# Mutating an antibody Fv against a bacterial nucleotidyltransferase domain

The target was a bacterial nucleotidyltransferase domain-containing protein.

Target sequence: MPDIDASVADLNTVRALCQDFAPGVEVWAFGSRVTGTSSRRSDLDIALITEKPLDIGVLADLKEALAESNLPFRVDVVDWAATAPQFREIITRRHVVISPR

Starting Fv, numbered sequentially along each chain: VH: QVQLVQSGAEVKKPGASVKVSCKAFGYTFTLDTVHWVRQAPGQGLEWVGWIWLTFGNTNYAQKFQGRVTMTRDTSISTAYMELSRLRSDDTAVYYCARRLFLLSVRGIWGQGTMVTVSS VL: DIQMTQSPSSVSASVGDRVTIACRASESISDYLNWYQQRPGKAPQLLIYAASYLQSGVPSRFSGSGSGTDFTLTINSLQPEDFATYYCQQTYDKRKTFGGGTKLEIK

Predicted complex (target, then binder):
């Protein structure tokens, strides 16, 4: 059972960009590519497990860098510290750590 | 301070090709893309494509697929856009714009390069 | 490609007026929207990124709002230097697209 519906090369691109913009921050994948309901066009949902919200400009730059990468899908980025507790519970219930702290 | 300087104006005949350069000064990090945007006289902005400086991968607007090629030479901090099979409606100012993804500096544009296509 | 529709295509206004410019995307682009200002004979300049955040050095009389498909640029208390053409751009897709532009002219 693959933990995430995405190639190793694509996950490495995501890891590298997240490390560049948010160094030392743990990254989780969640959503359809983790639950097994994805298609090739499905977004990859990631959460940056932040203790404090990222600077707005940094988050915007990371989102645009992911959009301008060679990834075959869009990446939706959630800033954990800026996320409602109920949605955090949903993410926690079913996720895969793709970049540990 | 980042500055983008583009090559000079070009006059071309229909069917020819043009290659416009965009040289970066003052900041040459590879964690960004160079966008090419054109503007026909009296008209709006039209996105042509981008090239990722680090990896050299590109993405082009659908209407330019097969006619545009974007390249770069990181050793001289220069990006290029080549447009082939020119026609009169390719007459425009061609801008390069650099998107800096790491903190605080965005929206750096070159001065523009006028390309005129006339018979 | 995602189509961006700006309205109005032109507007006449006086110094001190409040002006709003609308931009609509053909599909949801979340907040991946930039606004640019272009003065005659000059390259465009970034005003607003991520729909609502002012670029450094942009006066606070400029503001952006919206998410999804509908976006607005507002200029409060127009100054003489604000008479220019304004463009929205979606950055959601790999293939970026601009709106058609809105020319702001002095009345």
């Amino acid at each position: 059972m693959p933990d995430i519906d995405a190639s190793v090369a694509d996950l490495n691109t995501v890891r590298a960009l997240c490390q560049d913009f948010a160094p030392g921050v743990e990254v989780w994948a969640f959503g359809s590519r983790v639950t097994g309901t994805s298609s090739r066009r499905s977004d990859l949902d990631i959460a940056l497990i932040t203790e404090k919200p990222l600077d707005i400009g940094v988050l915007a730059d990371l989102k645009e860098a992911l959009a301008e990468s060679n990834l075959p899908f869009r990446v939706d980025v959630v800033d954990w510290a800026a996320t409602a507790p109920q949605f955090r519970e949903i993410i926690t219930r079913r996720h895969v750590v793709i970049s540990p702290r | 301070q980042v500055q983008l300087v583009q090559s000079g104006a070009e006059v071309k005949k229909p069917g020819a090709s043009v290659k416009v350069s965009c040289k970066a000064f003052g900041y040459t990090f590879t964690l960004d893309t160079v966008h090419w945007v054109r503007q026909a006289p009296g008209q709006g902005l039209e996105w042509v494509g981008w090239i990722w400086l680090t990896f050299g991968n590109t993405n082009y607007a659908q209407k330019f697929q097969g006619r545009v090629t974007m390249t770069r030479d990181t050793s001289i901090s220069t990006a290029y856009m080549e447009l082939s099979r020119l026609r009169s409606d390719d007459t425009a100012v061609y801008y390069c714009a650099r998107r800096l993804f790491l903190l605080s500096v965005r929206g750096i544009w070159g001065q523009g390069t006028m390309v005129t296509v006339s018979s | 490609d995602i189509q961006m529709t700006q309205s109005p295509s032109s507007v006449s206004a006086s110094v001190g007026d409040r002006v709003t410019i609308a931009c609509r995307a053909s599909e949801s682009i979340s907040d991946y929207l930039n606004w640019y200002q272009q003065r005659p004979g000059k390259a465009p300049q970034l005003l607003i990124y991520a729909a609502s955040y002012l670029q450094s050095g942009v006066p606070s009389r400029f503001s952006g709002s919206g998410s999804g498909t509908d976006f607005t640029l507002t200029i409060n208390s127009l100054q003489p230097e604000d008479f220019a053409t304004y463009y929205c751009q979606q950055t959601y897709d790999k293939r970026k697209t601009f709106g058609g532009g809105t020319k702001l002219e002095i009345k």

Every structure and binding outcome here came from a prediction, not a measurement.

## CDR-H3 and the light-chain loops

The first candidate combined VH R106S, VL D31Y and VL Y32R. VH Arg106 had formed a salt bridge with target Asp61 and a hydrogen bond to the Gly57 backbone. VL Tyr32 had rested against target Lys63, which VL Asp31 only grazed. With these mutations, the predicted hold on the target loosened sharply, and the starting design stayed. No reliable pose emerged. Losing the salt bridge and placing arginine beside a lysine could both have hurt, but their effects were not separated.

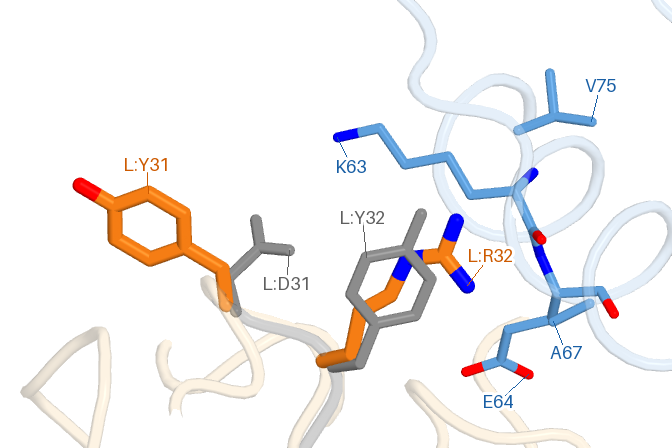
VL Y32R and D31Y, overlaid on the earlier pose near target Lys63, Glu64, Ala67 and Val75, with old side chains gray, new ones orange and target residues blue. In every panel, a dashed line is a polar contact in that particular model; a bond that most other predictions lack is treated as absent in the text.

Next came VH L53P, L100V and F101Y. VH Leu53 had no stable contact, Leu100 brushed target Asp61, and VH Phe101 lay against target Phe21, Asp61, Glu64 and Ala65. Predicted affinity was about level with the starting design, so the mutations were dropped. VH Tyr101 only grazed target Asp61, while VH Arg99 gained packing against target Glu64 and Ala65, possibly compensating.

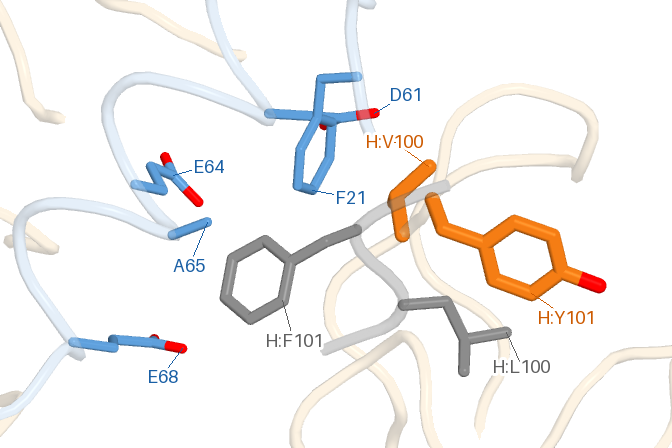
VH F101Y and L100V beside target Phe21, Asp61, Glu64, Ala65 and Glu68.

VL K94H replaced a lysine that hydrogen-bonded to the backbone of target Ser69 and Leu71. This variant was predicted to lose much of its affinity and was discarded. It gave no dependable pose, but histidine, shorter and mostly neutral, probably could not reach the same backbone oxygens.

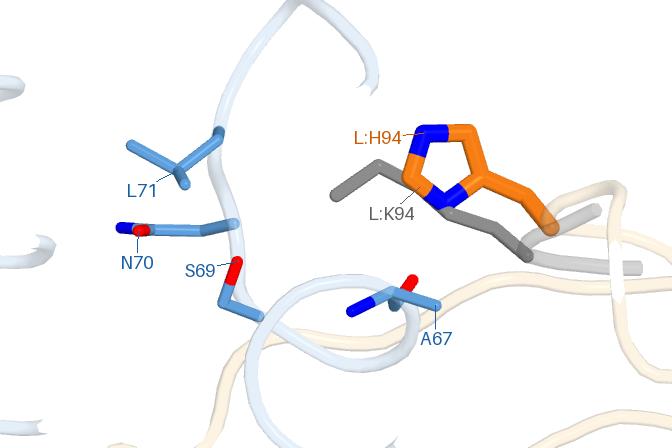
VL K94H beside target Ala67, Ser69, Asn70 and Leu71.

## CDR-H1 and the base of CDR-H3

Another candidate carried VH F29S, L31R and L103A. Of the old residues, only Leu31 had a steady contact, lying against target Asp20. Computed affinity was higher, and this became the best design so far. VH Arg31 kept the packing and added a salt bridge to target Asp20, while the other two positions stayed out of contact. A positive charge suits a carboxylate better than leucine does, so the bridge was a plausible cause, although L31R was never tested alone.

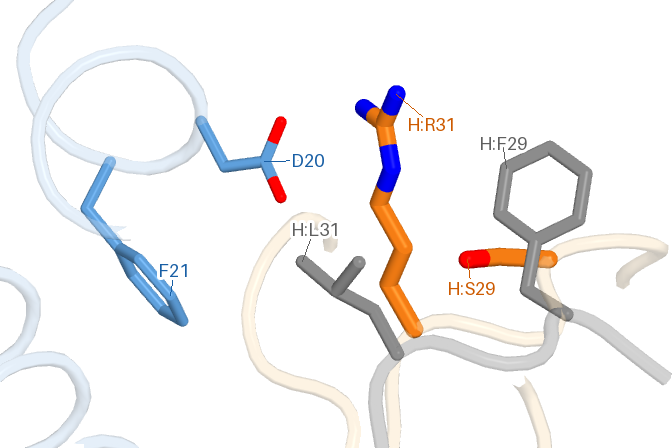
VH L31R and F29S, shown with target Asp20 and Phe21.

On that background, VH G107V changed a glycine with no lasting target contact. The model said it greatly strengthened the interface, and it was carried forward. Val107 made no steady contact either, but others shifted. The VH Leu102 backbone gained a hydrogen bond to target Asp61, and VL Lys94 settled against target Glu68, which lost its hydrogen bonds to VH Thr33 and His35. Valine restricts backbone motion, so it may have favored a better-fitting CDR-H3 shape. The contacts alone did not explain so large a gain.

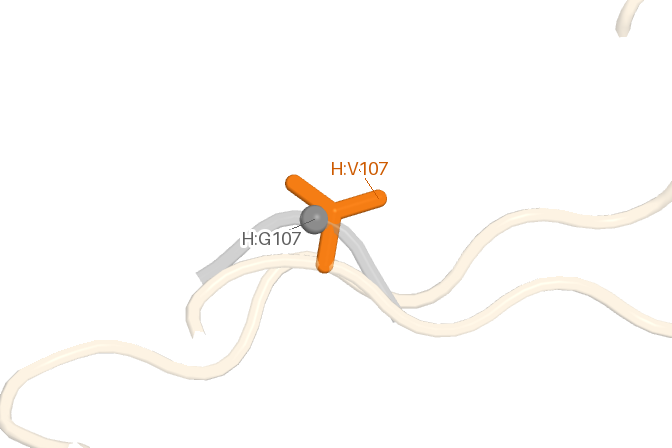
VH G107V, with no target residue near enough to draw.

## Contacts along the acidic helix and at target Arg74

VH L102G removed a side chain that touched target Phe21 and Val58. The modelled hold was essentially unchanged, and leucine was retained. Gly102 preserved the backbone hydrogen bond to target Asp61, and VH Arg31 picked up contact with target Phe21, perhaps covering for the missing leucine.

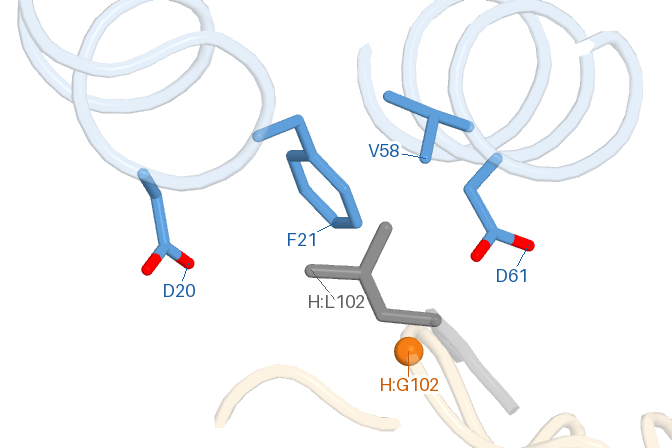
VH L102G near target Asp20, Phe21, Val58 and Asp61.

VH R99G replaced an arginine that now formed salt bridges with both target Asp61 and Glu64. The candidate showed a large predicted loss in affinity against the best design so far and was set aside. No trustworthy pose was found. The likely cost was leaving two neighboring carboxylates without their shared positive partner.

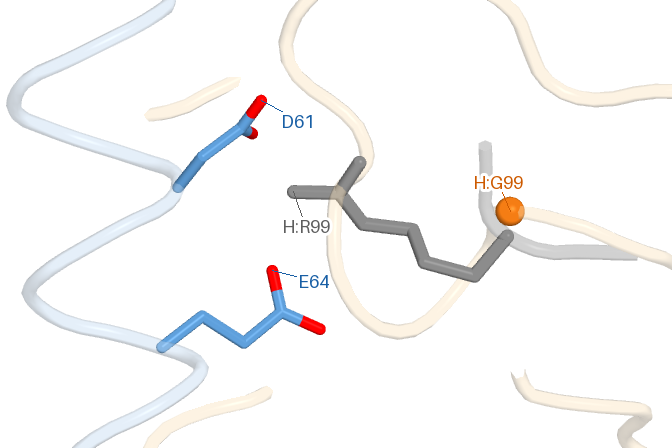
VH R99G overlaid on the earlier pose, with target Asp61 and Glu64.

VH F101Y was then tried alone, altering the ring that lay against target Phe21, Asp61 and Glu64. The variant was expected to keep about the same affinity and was not adopted. The tyrosine still touched target Phe21 and Asp61, and it traded Glu64 packing for a hydrogen bond to Glu68, apparently an even exchange.

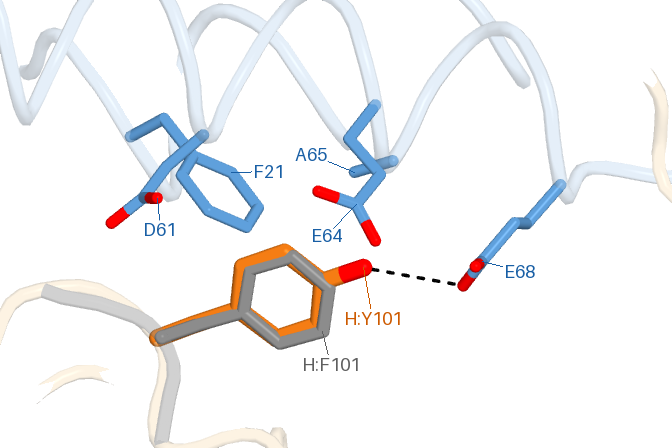
VH F101Y among target Phe21, Asp61, Glu64, Ala65 and Glu68.

VL Y92F took the hydroxyl off a tyrosine that lay against target Arg74 and hydrogen-bonded to it through both side chain and backbone. Predicted affinity was about the same, and tyrosine stayed. Phenylalanine kept the packing and the backbone bond, suggesting that the hydroxyl contributed little.

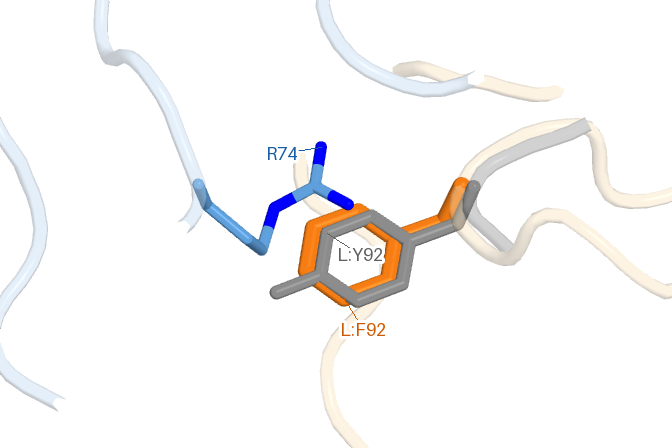
VL Y92F beside target Arg74.

VH R99Y put an aromatic ring in place of the arginine bridging target Asp61 and Glu64. The model indicated a weaker interface, so the mutation was dropped. Tyr99 found no stable partner, while target Glu64 gained a hydrogen bond from VL Thr91 and a salt bridge from VL Lys96. These may have softened the loss compared with glycine, but bulk seemed no substitute for charge.

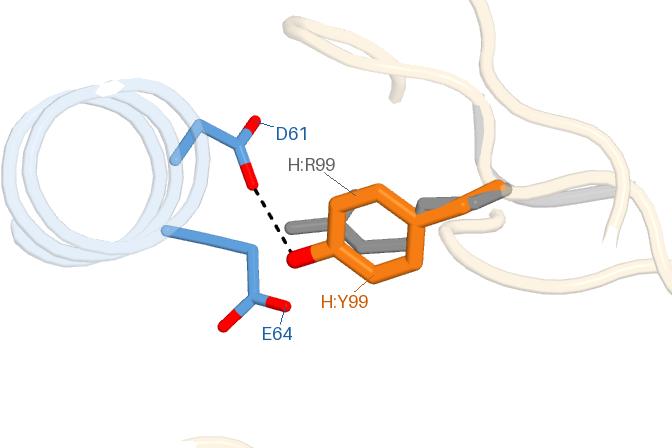
VH R99Y near target Asp61 and Glu64.

## The surface from target Asp20 to Glu68

VH R31L, A103L and V107G restored three starting residues. Arg31 had paired with target Asp20, VH Ala103 had grazed target Asp61, and VH Val107 had no steady contact. The predicted hold loosened greatly, and the reversions were rejected. VH Leu31 lay against target Asp20 and Phe21 without a salt bridge. The two contacts gained with G107V vanished, and the VH Thr33 and His35 bonds to target Glu68 returned. Only VH F29S still differed from the start, so it was unlikely to explain the earlier gains by itself.

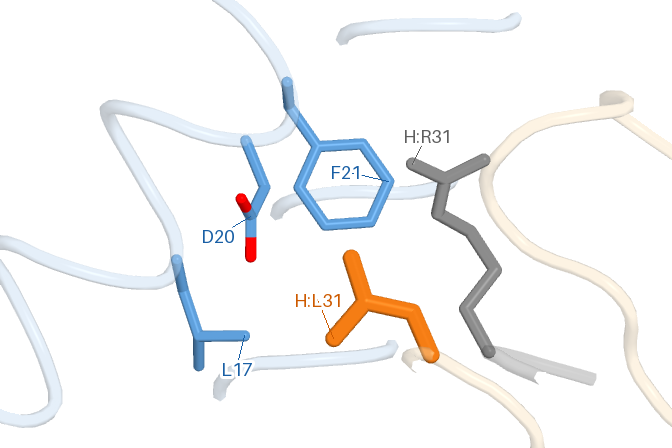
VH R31L beside target Leu17, Asp20 and Phe21.

The next candidate combined VH R31Q, VH F101Y and VL Y49N. The old residues had supplied, respectively, the salt bridge to target Asp20, packing against Phe21, Asp61 and Glu64, and a framework contact with Ile56, Gly57 and Ala60. Computed affinity fell far below that of the best design so far, and nothing was kept. VH Gln31 offered target Asp20 only a hydrogen bond, and VL Asn49 scarcely reached target Ala60. VH Tyr101 remained well packed and had been neutral alone, making the other two mutations the likelier causes.

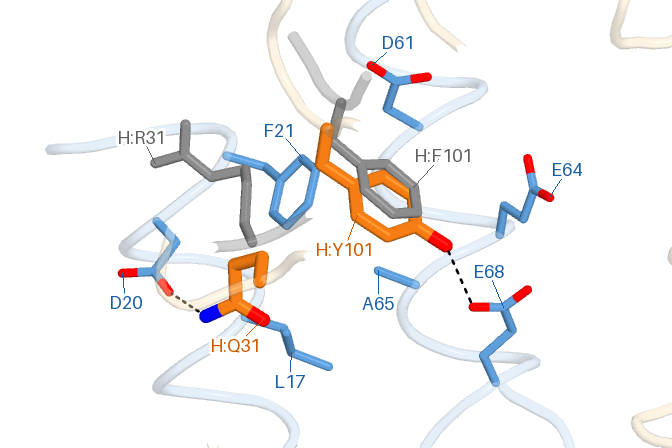
VH F101Y and R31Q with target residues including Asp20, Phe21, Asp61 and Glu68.

VH F101Y was also combined with VH L102D and R106G. All three old residues had contacted target Asp61, and between them they also engaged target Phe21, Gly57, Val58 and Glu64. This variant was predicted to lose a great deal of affinity and was discarded. VH Tyr101 still touched target Phe21 and Asp61, but VH Asp102 and Gly106 held no stable contacts. Removing a positive charge and adding a negative one near an acidic helix probably hurt, though neither change was isolated.

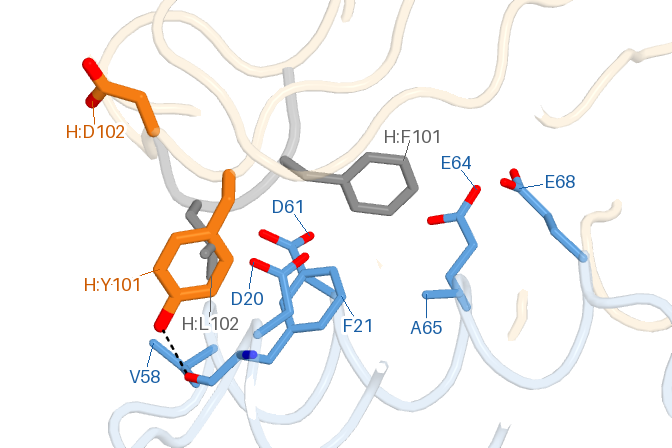
VH F101Y and L102D with target residues including Phe21, Val58, Asp61 and Glu64.

VH R31Y, R99H and F101N replaced the arginine paired with target Asp20, the arginine bridging Asp61 and Glu64, and the ring spanning Phe21, Asp61 and Glu64. Predicted affinity was far lower, so the best design so far stood. Without a credible pose, the cause could only be inferred: several charge pairs and a broad packing contact were probably lost together.

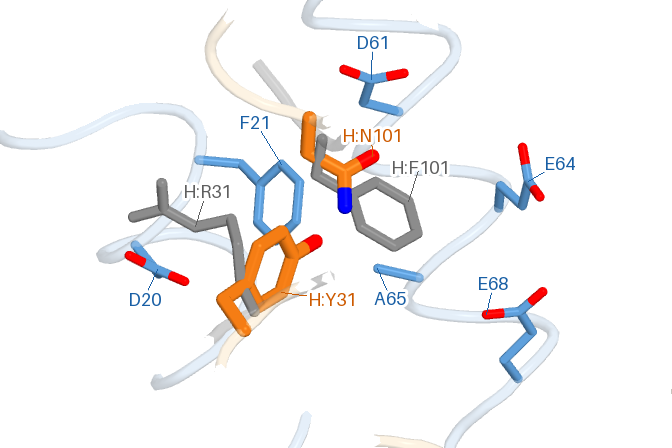
VH F101N and R31Y overlaid on the earlier pose, with target residues including Asp20, Phe21, Asp61 and Glu64.

Another candidate joined VH T33S, VH R99E and VL Y92H. The threonine had brushed target Glu68, the arginine had bridged Asp61 and Glu64, and the tyrosine had engaged Arg74. The model said the interface was greatly weakened, and the set was rejected. VH Ser33 hydrogen-bonded to target Glu68, and VL His92 kept contact with target Arg74 but lost the backbone bond. VH Glu99 sat close to target Glu64 and Glu68, making repulsion a likely contributor, consistent with the losses whenever VH Arg99 was replaced.

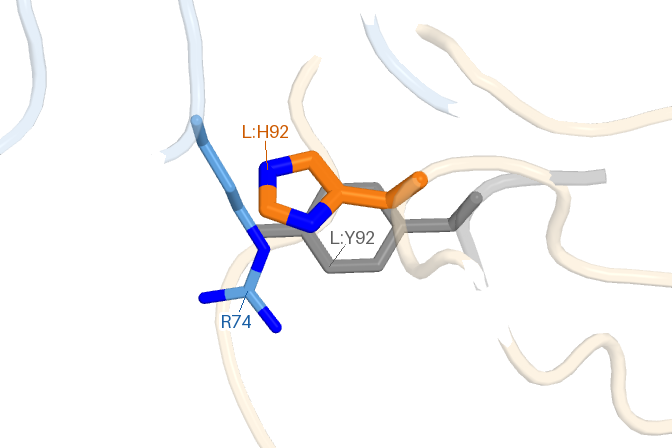
VL Y92H beside target Arg74.

## The whole interface

The best design overall carried VH F29S, L31R, L103A and G107V. It had a confidently modelled interface and was predicted to bind far better than the start.

Final sequence: VH: QVQLVQSGAEVKKPGASVKVSCKAFGYTSTRDTVHWVRQAPGQGLEWVGWIWLTFGNTNYAQKFQGRVTMTRDTSISTAYMELSRLRSDDTAVYYCARRLFLASVRVIWGQGTMVTVSS VL: DIQMTQSPSSVSASVGDRVTIACRASESISDYLNWYQQRPGKAPQLLIYAASYLQSGVPSRFSGSGSGTDFTLTINSLQPEDFATYYCQQTYDKRKTFGGGTKLEIK

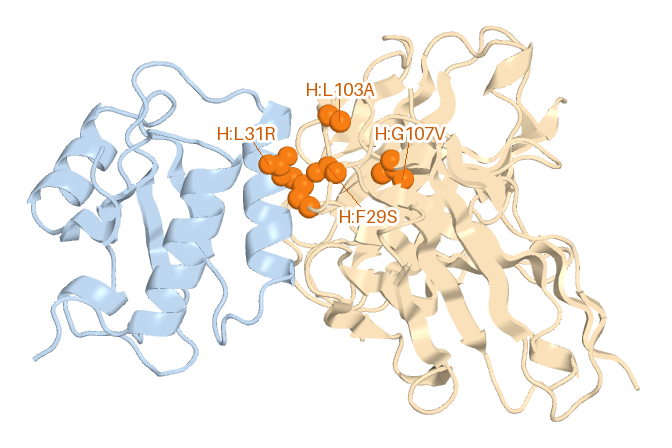
The final complex, with the target pale blue, the binder pale orange and side chains that differ from the start as orange spheres.

The predictions favored positive side chains facing this target's acidic residues. The clearest case was VH Arg99 against target Asp61 and Glu64. Combined mutations also supported VH Arg31 against target Asp20 and VH Arg106 against target Asp61. VL Lys94 was strongly preferred to histidine beside the target's Ser69 loop, and valine was strongly preferred to glycine at VH 107, probably for loop shape.

Aromatic residues supplied the surrounding packing, with phenylalanine and tyrosine about equally favored at VH 101 and VL 92, while the VH Leu102 side chain appeared dispensable. VL Tyr32 and Tyr49 were changed only in losing combinations. VH Trp50, VH Trp52 and VL Lys96, all contacting target Glu68, went untested. Above all, the predictions argued against removing the positive contacts or placing acidic side chains near target Asp61, Glu64 and Glu68.